# Shaping a minibinder against a viral ASCH domain protein

A phenylalanine sits in a loop of the target, flanked by an arginine and a lysine, and offers a binder an aromatic ring amid positive charge. The target is an ASCH domain-containing protein from a viral metagenome, and the sequence used may be a single domain of it. The starting binder is a 66-residue miniprotein. All structures and binding changes described here come from a computer model's assessment of predicted complexes, and none is measured.

Target sequence: MLIISFAWTTAALLAVDDGLDVKTCTRRSWNDDYARMFKAGTQVQGWDRSPRFKGQQVAVISLVQDAYLERTSWMPDKDYKAEGLLWMEKQGIMIRGQHPREFWEQWKAKDEIVYVVRFQVLKRLAPVGVYLPGERVI

Starting binder: MKFSDLSKEEKKELIKEMKKAYKEDPKLFKEDIKNGIYGVASVDLPPEDDVTFDSKEDYKKALGLK

Predicted complex (target, then binder):
């Protein structure tokens, strides 16, 4: 089973808002041979960090379409929400010390070609609270 | 993101982390090499992006092999 690590966006991956998944896409700088393995209907493990660096599986996701190429300057405005960045902004969660809106605008301006992965979350294997910043430990 | 896109300092830190992780548990890195997979994730790098190497040779070099 293929693996995707979500690192800084793990909380958004695990979160549910009004009964809906918060994060439903991710973008990756994969080479073509690797990206070709990510097909519609494939189940993929979601991890908080690569198992190579002692991460753990936190989710199972299902791809809703084949991974596809897109320029980051072409990212639709709605993907600020779909990437989980809007939810993170509302939670006060920073991306490596940077505000999600600033990260997003820099990402668009960089105008790199990435693979877009669209998915739904099938299973959540960890509580979102473990991945929220601050003092709350449950 | 590509390894070539990293700053000099970011490259050094990633290589150091990769060599340490390889020494502690080489199993998954060896499977990557066997399967032609050259991507790694690091919690200290930009979110949503694995660092991808351009070749197997570059990946092995970063791990301290050959």
């Amino acid at each position: 089973m293929l693996i995707i690590s979500f690192a800084w966006t793990t909380a958004a991956l695990l979160a549910v808002d009004d009964g809906l998944d918060v994060k439903t896409c991710t973008r990756r700088s994969w080479n073509d041979d690797y990206a070709r393995m990510f097909k519609a209907g494939t189940q993929v493990q979601g991890w908080d960090r690569s198992p190579r660096f002692k991460g753990q599986q936190v989710a199972v996701i299902s791809l809703v379409q084949d991974a596809y190429l897109e320029r980051t300057s072409w990212m639709p405005d709605k993907d600020y929400k779909a990437e989980g960045l809007l939810w993170m902004e509302k939670q006060g969660i920073m991306i490596r010390g940077q505000h999600p809106r600033e990260f997003w605008e820099q990402w668009k301006a960089k105008d790199e070609i990435v693979y877009v992965v669209r998915f739904q979350v099938l299973k959540r294997l960890a509580p979102v609270g473990v991945y929220l910043p601050g003092e709350r430990v449950i | 993101m590509k390894f070539s896109d990293l700053s000099k300092e970011e490259k050094k830190e990633l290589i150091k982390e990769m060599k340490k992780a390889y020494k502690e548990d080489p199993k998954l890195f060896k499977e990557d090499i066997k399967n032609g997979i050259y991507g790694v994730a690091s919690v200290d790098l930009p979110p949503e992006d694995d660092v991808t190497f351009d070749s197997k040779e570059d990946y092995k070099k970063a791990l301290g092999l050959k």

In the starting model, binder helices 1 and 2 lie against that loop, which runs from target Arg49 to Lys54 and includes Phe53. A binder loop ending in a run of acidic residues meets target Thr9, Arg28 and Ser29. Each design is built on the best one so far, called the current lead, and compared with it.

## The first strand and the surrounding contacts

The first design changes binder alanine 41 to threonine. The alanine, in strand 1, only grazes target Ser5, Ser50 and Phe53. Predicted binding is essentially unchanged, and the starting design remains the lead. Threonine does rest against Ser5, so there appears to be room for a larger side chain, but this modest contact brings no evident benefit.

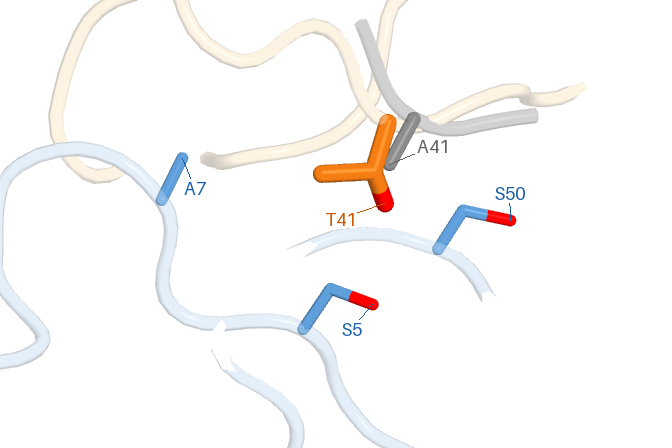
Binder alanine 41 to threonine near target Ser5, Ala7 and Ser50, with the old side chain in gray, the new one in orange and target residues in blue. These views use one predicted model apiece and draw its polar contacts as dashes; a bond that most other predictions lack is treated as absent in the text.

Near the binder's N-terminus, lysine 2 to isoleucine replaces a loop residue that just brushes target Ser29. Predicted affinity is lower, and the change is dropped. The model cannot place this variant with confidence, and the lysine's faint contact does not explain the loss.

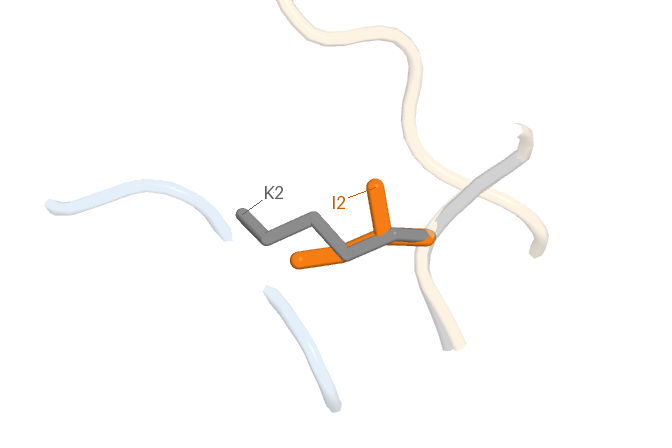
Binder lysine 2 to isoleucine, overlaid on the earlier design's pose, with no target residue near enough to draw.

The next design combines phenylalanine 29 to asparagine with glutamate 48 to asparagine. Binder Phe29, in helix 2, lies against target Arg52. Binder Glu48, in the acidic loop, forms salt bridges with target Lys23 and Arg28, hydrogen bonds to Thr9 and, through its backbone, bonds to Arg28. The pair is predicted to impair binding severely and is discarded. No reliable pose emerges. Losing an aromatic face beside an arginine could be costly, as could losing an acid among basic residues, and this design cannot separate the two.

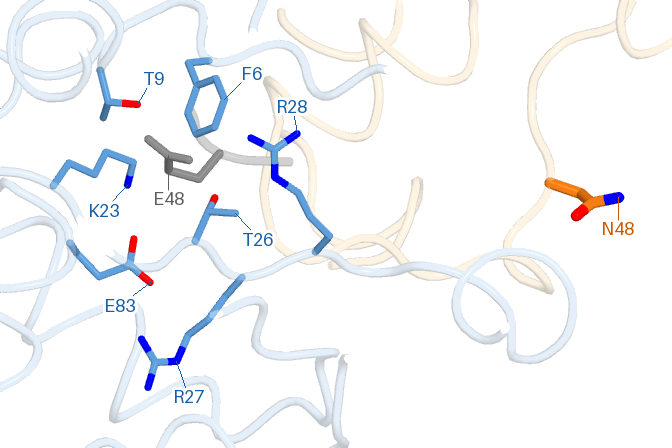
Binder glutamate 48 to asparagine, overlaid on the earlier pose, with target Phe6, Thr9, Lys23, Thr26, Arg27, Arg28 and Glu83.

Back in strand 1, alanine 41 to valine again replaces the methyl group that skims target Ser5, Ser50 and Phe53. The design is about level with the lead by the score and is not adopted. Like threonine, valine leans on Ser5. With or without a hydroxyl, a short branched side chain seems to be tolerated here without adding anything useful.

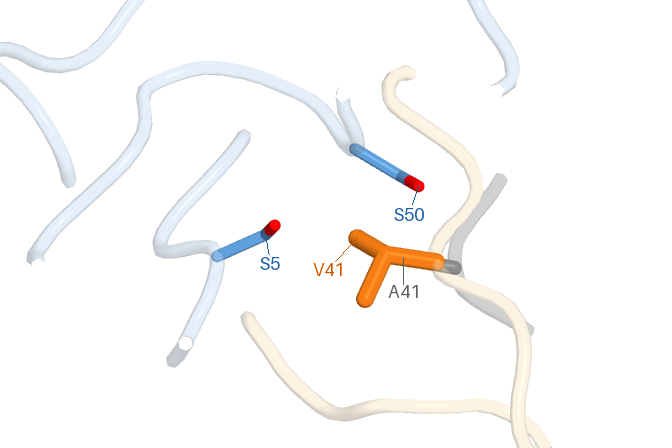
Binder alanine 41 to valine beside target Ser5 and Ser50.

Glutamate 10 to aspartate and aspartate 32 to glutamate come together, each altering the length of an acid. Binder Glu10 in helix 1 pairs with target Arg96, and binder Asp32 in helix 2 pairs with target Arg52. Predicted affinity is much lower, so both original residues stay. The variant's placement is uncertain. Salt bridges depend on reach as well as charge, and aspartate is less suited to a helix than glutamate, but neither change can be singled out.

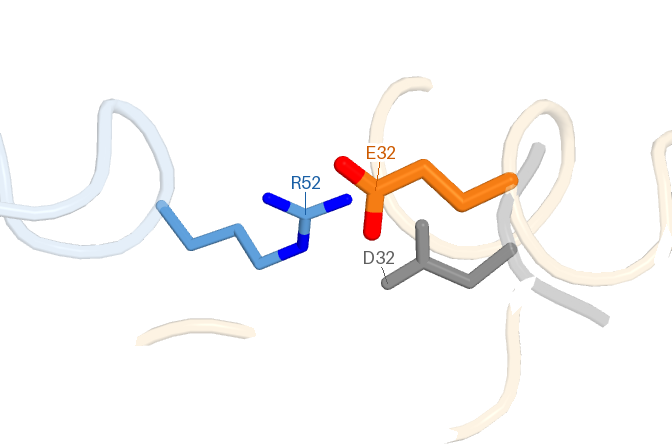
Binder aspartate 32 to glutamate, overlaid on the earlier pose, next to target Arg52.

Another design joins lysine 2 to phenylalanine with glutamate 17 to proline. Binder Lys2 has only its marginal contact with target Ser29, while binder Glu17, in helix 1, rests on target Phe53. Predicted binding is reduced and the lead stands. Again there is no trustworthy pose. Proline lacks the backbone NH that a helix needs and may distort this one, although the earlier loss with isoleucine at position 2 means that either change could be responsible.

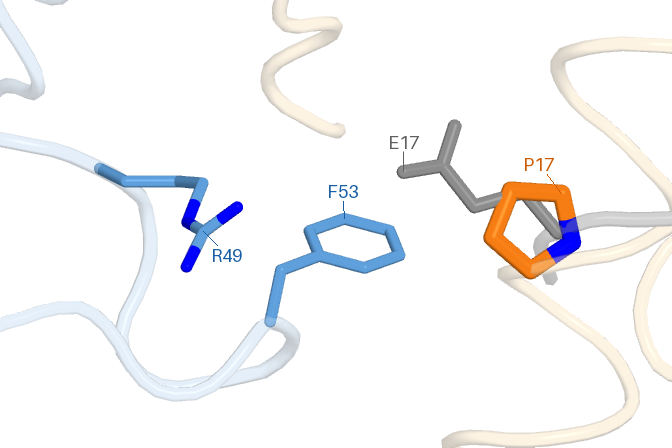
Binder glutamate 17 to proline near target Arg49 and Phe53.

## The aromatic surfaces

Glycine 39 to isoleucine places a side chain in binder strand 1, at a position with no consistent target contact. Predicted affinity is higher, and this design becomes the current lead. Ile39 settles against target Trp30 and Tyr34. The likely gain is hydrophobic burial against rings that glycine could not reach. Isoleucine also favors strand geometry, which may steady this part of the binder.

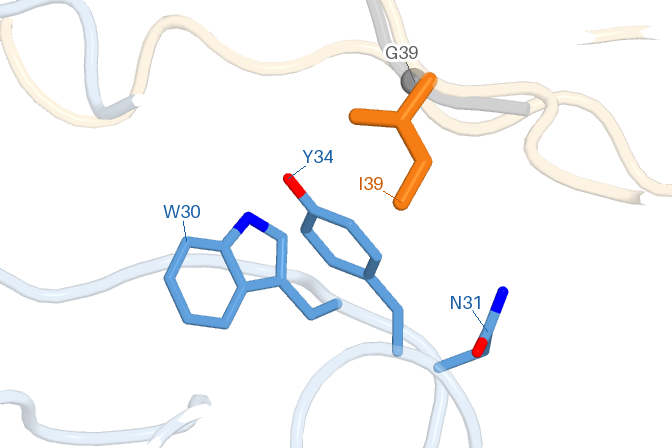
Binder glycine 39 to isoleucine with target Trp30, Asn31 and Tyr34.

In helix 1, alanine 21 to valine enlarges a binder residue that sits against target Phe53. This design is far inferior by the score, and alanine is kept. Valine still touches Phe53, so the contacts alone do not account for the drop. Perhaps the fit is too close for two extra methyl groups, or the branched side chain sits poorly in the helix.

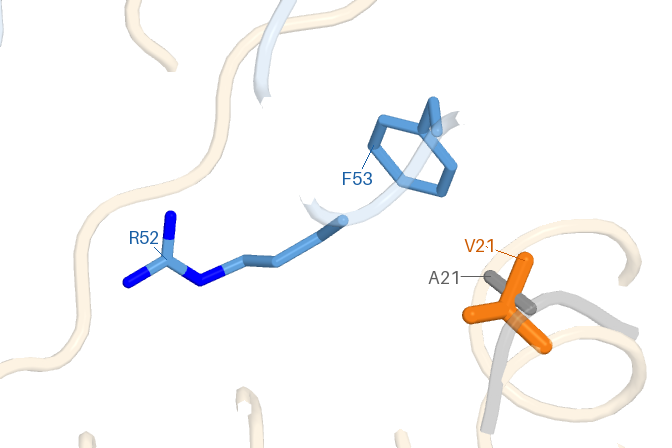
Binder alanine 21 to valine beside target Arg52 and Phe53.

## The acidic loop and its neighboring strands

The next design makes two changes, alanine 41 to aspartate and glutamate 48 to aspartate. Binder Ala41 still makes only glancing contact with target Ser5, Ser50 and Phe53. In the current lead's model, binder Glu48 lies against target Trp107, a different arrangement from the starting one. Predicted binding is improved, and both changes are carried forward.

Asp41 hydrogen bonds to target Ser5 and fits against Ser50. Asp48 tucks against target Phe6, Trp8 and Thr9, bonding to the backbone of Ala7, Trp8 and Thr9 and to the Thr9 side chain, while its own backbone bonds to Arg28. Successive backbone NH groups in a loop can cradle a carboxylate, and the shorter acid seems to fit such a site. Nearby, binder Pro47 trades target Ile95 for Trp107, and binder Asp49 gains contacts with target Arg28 and the Ser29 backbone. The benefit cannot be assigned to either change alone.

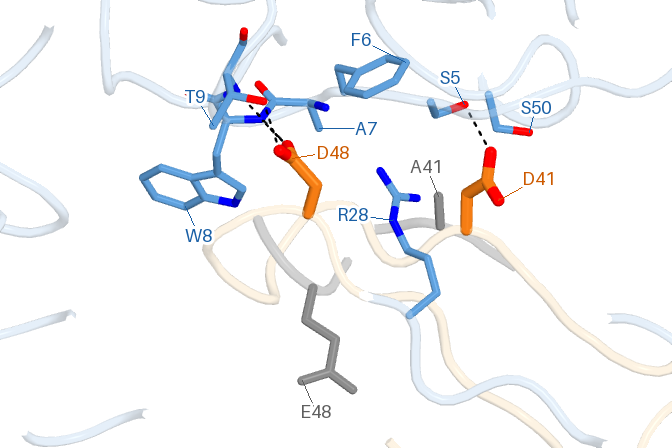
Binder glutamate 48 to aspartate and alanine 41 to aspartate, with target Ser5, Phe6, Ala7, Trp8, Thr9, Arg28 and Ser50.

In strand 2, aspartate 50 to glutamate lengthens a binder side chain that forms a salt bridge with target Arg28 and both touches and hydrogen bonds to Trp30. The change is predicted to impair binding and is set aside. Glu50 keeps the salt bridge and hydrogen bond and reaches the target Ser5 backbone, and binder helix 1 gains salt bridges. However, binder Asp48 loses its hold on target Phe6 and Ala7, and binder Pro47 leaves Trp107. The extra methylene probably pushes the neighboring loop out of its seat.

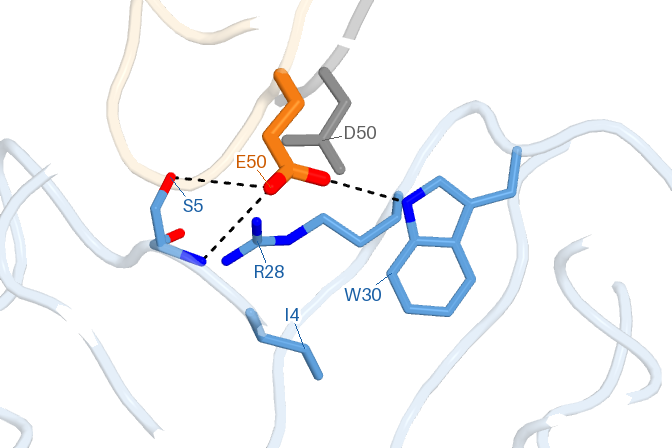
Binder aspartate 50 to glutamate with target Ile4, Ser5, Arg28 and Trp30.

Isoleucine 39 to glycine removes the binder side chain lying on target Trp30 and Tyr34. Predicted affinity is sharply lower, so Ile39 stays. Glycine makes no lasting contact, and binder Phe29 also loses touch with target Phe53. Seen in both directions, this change supports the idea that covering the aromatic patch matters, and it may help position other parts of the binder.

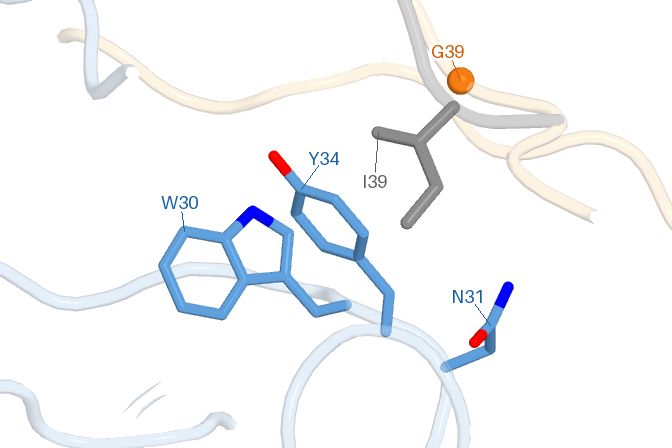
Binder isoleucine 39 to glycine near target Trp30, Asn31 and Tyr34.

Next door, tyrosine 38 to phenylalanine takes the hydroxyl from a binder loop residue that barely reaches target Asn31. Predicted binding is about the same, and the lead keeps its tyrosine. Phe38 has no persistent target contact, suggesting that the hydroxyl contributes little.

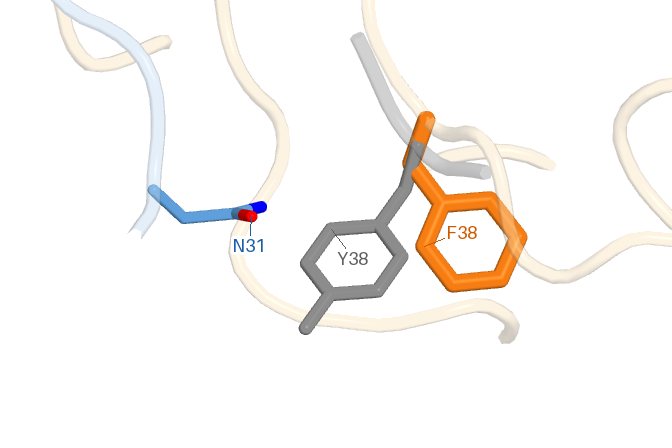
Binder tyrosine 38 to phenylalanine beside target Asn31.

Aspartate 48 to glutamate is then paired with aspartate 49 to asparagine. Binder Asp48 occupies the target loop from Phe6 to Thr9, and binder Asp49 lies against target Arg28 and Ser29, hydrogen bonding to the serine's side chain and backbone. The design is inferior by the score, and both aspartates are retained. Glu48 leaves the loop, forming salt bridges with target Lys23 and Arg28 but also approaching the like-charged Glu83. Asn49 holds no stable contact. The new salt bridges apparently do not repay the lost hydrogen bonds, though each change's share is unknown.

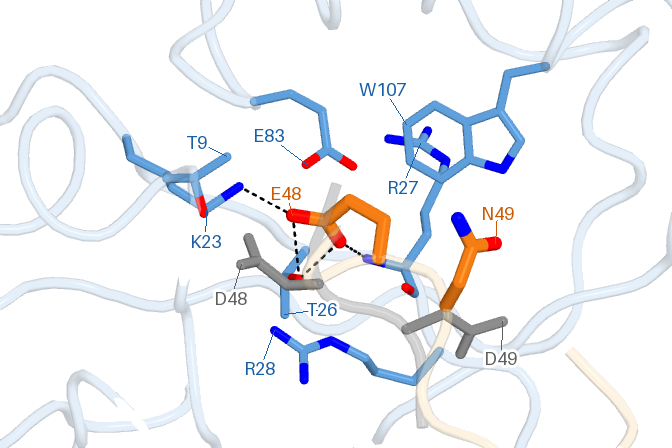
Binder aspartate 48 to glutamate and aspartate 49 to asparagine, with target Thr9, Lys23, Thr26, Arg27, Arg28, Glu83 and Trp107.

## The helices and strand around target Phe53

Glutamate 24 to tryptophan and aspartate 32 to tryptophan replace the binder acids that form salt bridges with target Lys54 and Arg52, respectively. Predicted binding is greatly reduced, and the design is rejected. The model finds no convincing placement. Tryptophan can stack against basic side chains, but here the pair removes complementary charges and adds considerable bulk, either of which could explain the result.

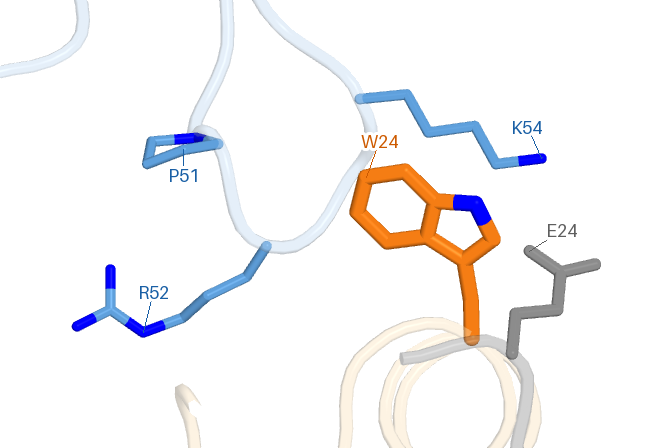
Binder glutamate 24 to tryptophan, overlaid on the earlier pose, with target Pro51, Arg52 and Lys54.

Leucine 14 to glutamine alters a residue in binder helix 1 that has no regular contact with the target. The change is predicted to improve binding and joins the current lead. Gln14 makes no steady target contact either. Elsewhere, binder Asp41 now touches target Phe53 and the binder Leu45 backbone bonds to target Trp8, while binder Phe29 and Asp50 lose packing against Phe53 and Trp30, respectively. The effect is presumably indirect, and these shifts do not clearly explain it.

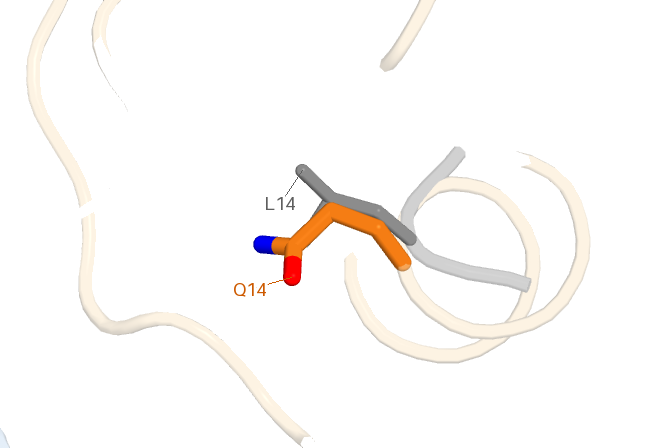
Binder leucine 14 to glutamine, with no target residue close enough to show.

Aspartate 41 to glutamate extends a binder side chain that hydrogen bonds to target Ser5 and the Ser50 backbone while touching Ser50 and Phe53. Predicted affinity is higher, making this the new lead. Glu41 preserves those contacts and also reaches target Arg49, lying against it and forming a salt bridge. Binder Pro46 and Asp50 gain packing against target Ile95 and Trp30, while the Leu45 backbone bond is lost. Position 41 seems to reward an acid long enough to serve both the serines and the arginine, which threonine and valine could not do.

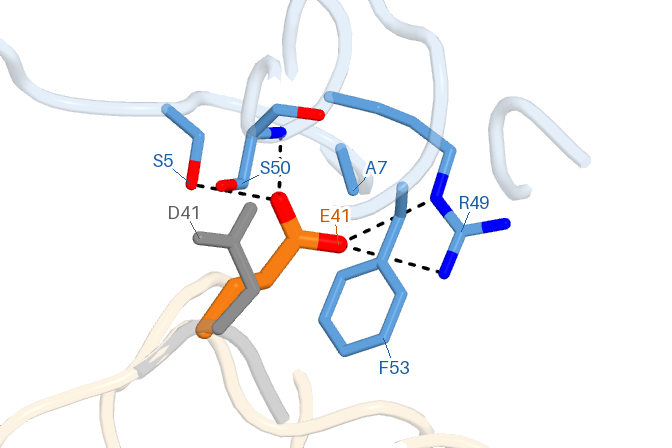
Binder aspartate 41 to glutamate with target Ser5, Ala7, Arg49, Ser50 and Phe53.

## The whole interface

This last design is the best overall. It differs from the start by leucine 14 to glutamine, glycine 39 to isoleucine, alanine 41 to glutamate and glutamate 48 to aspartate. Its predicted affinity is much higher than the starting binder's, and its interface is modelled with confidence.

Final binder: MKFSDLSKEEKKEQIKEMKKAYKEDPKLFKEDIKNGIYIVESVDLPPDDDVTFDSKEDYKKALGLK

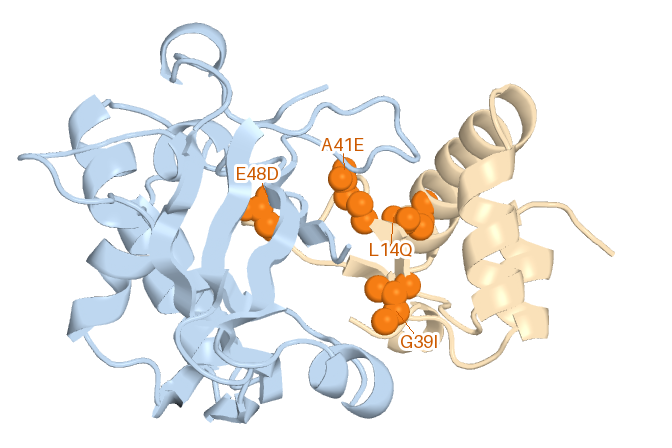
The final complex, with the target in pale blue, the binder in pale orange and the side chains that differ from the start as orange spheres.

The predictions favor a binder that covers the target's aromatic surfaces with well-fitted nonpolar groups. Isoleucine at binder position 39 meets target Tyr34, and a small alanine at 21 joins Val40 and Val43 around target Phe53. Binder Pro46 and Pro47, never changed here, cover the patch containing target Phe103 and Trp107.

They also favor acids of the appropriate length. Glutamate at binder position 41 spans target Ser5, Ser50 and Arg49, whereas aspartates at 48, 49 and 50 fit the target's Ala7 to Thr9 backbone, Ser29, Arg28 and Trp30. Binder Glu24, Phe29 and Asp32 complement target Lys54 and Arg52 and appear worth keeping, although they were changed only in paired designs. Away from direct contact, the model prefers glutamine to leucine at 14 and lysine to isoleucine at 2.

The predictions argue against leaving binder position 39 without a side chain, putting valine at 21 or lengthening the acid at 50. With less certainty, they also disfavor neutralizing the acidic loop, placing proline in helix 1 and replacing the helices' acids with bulky rings.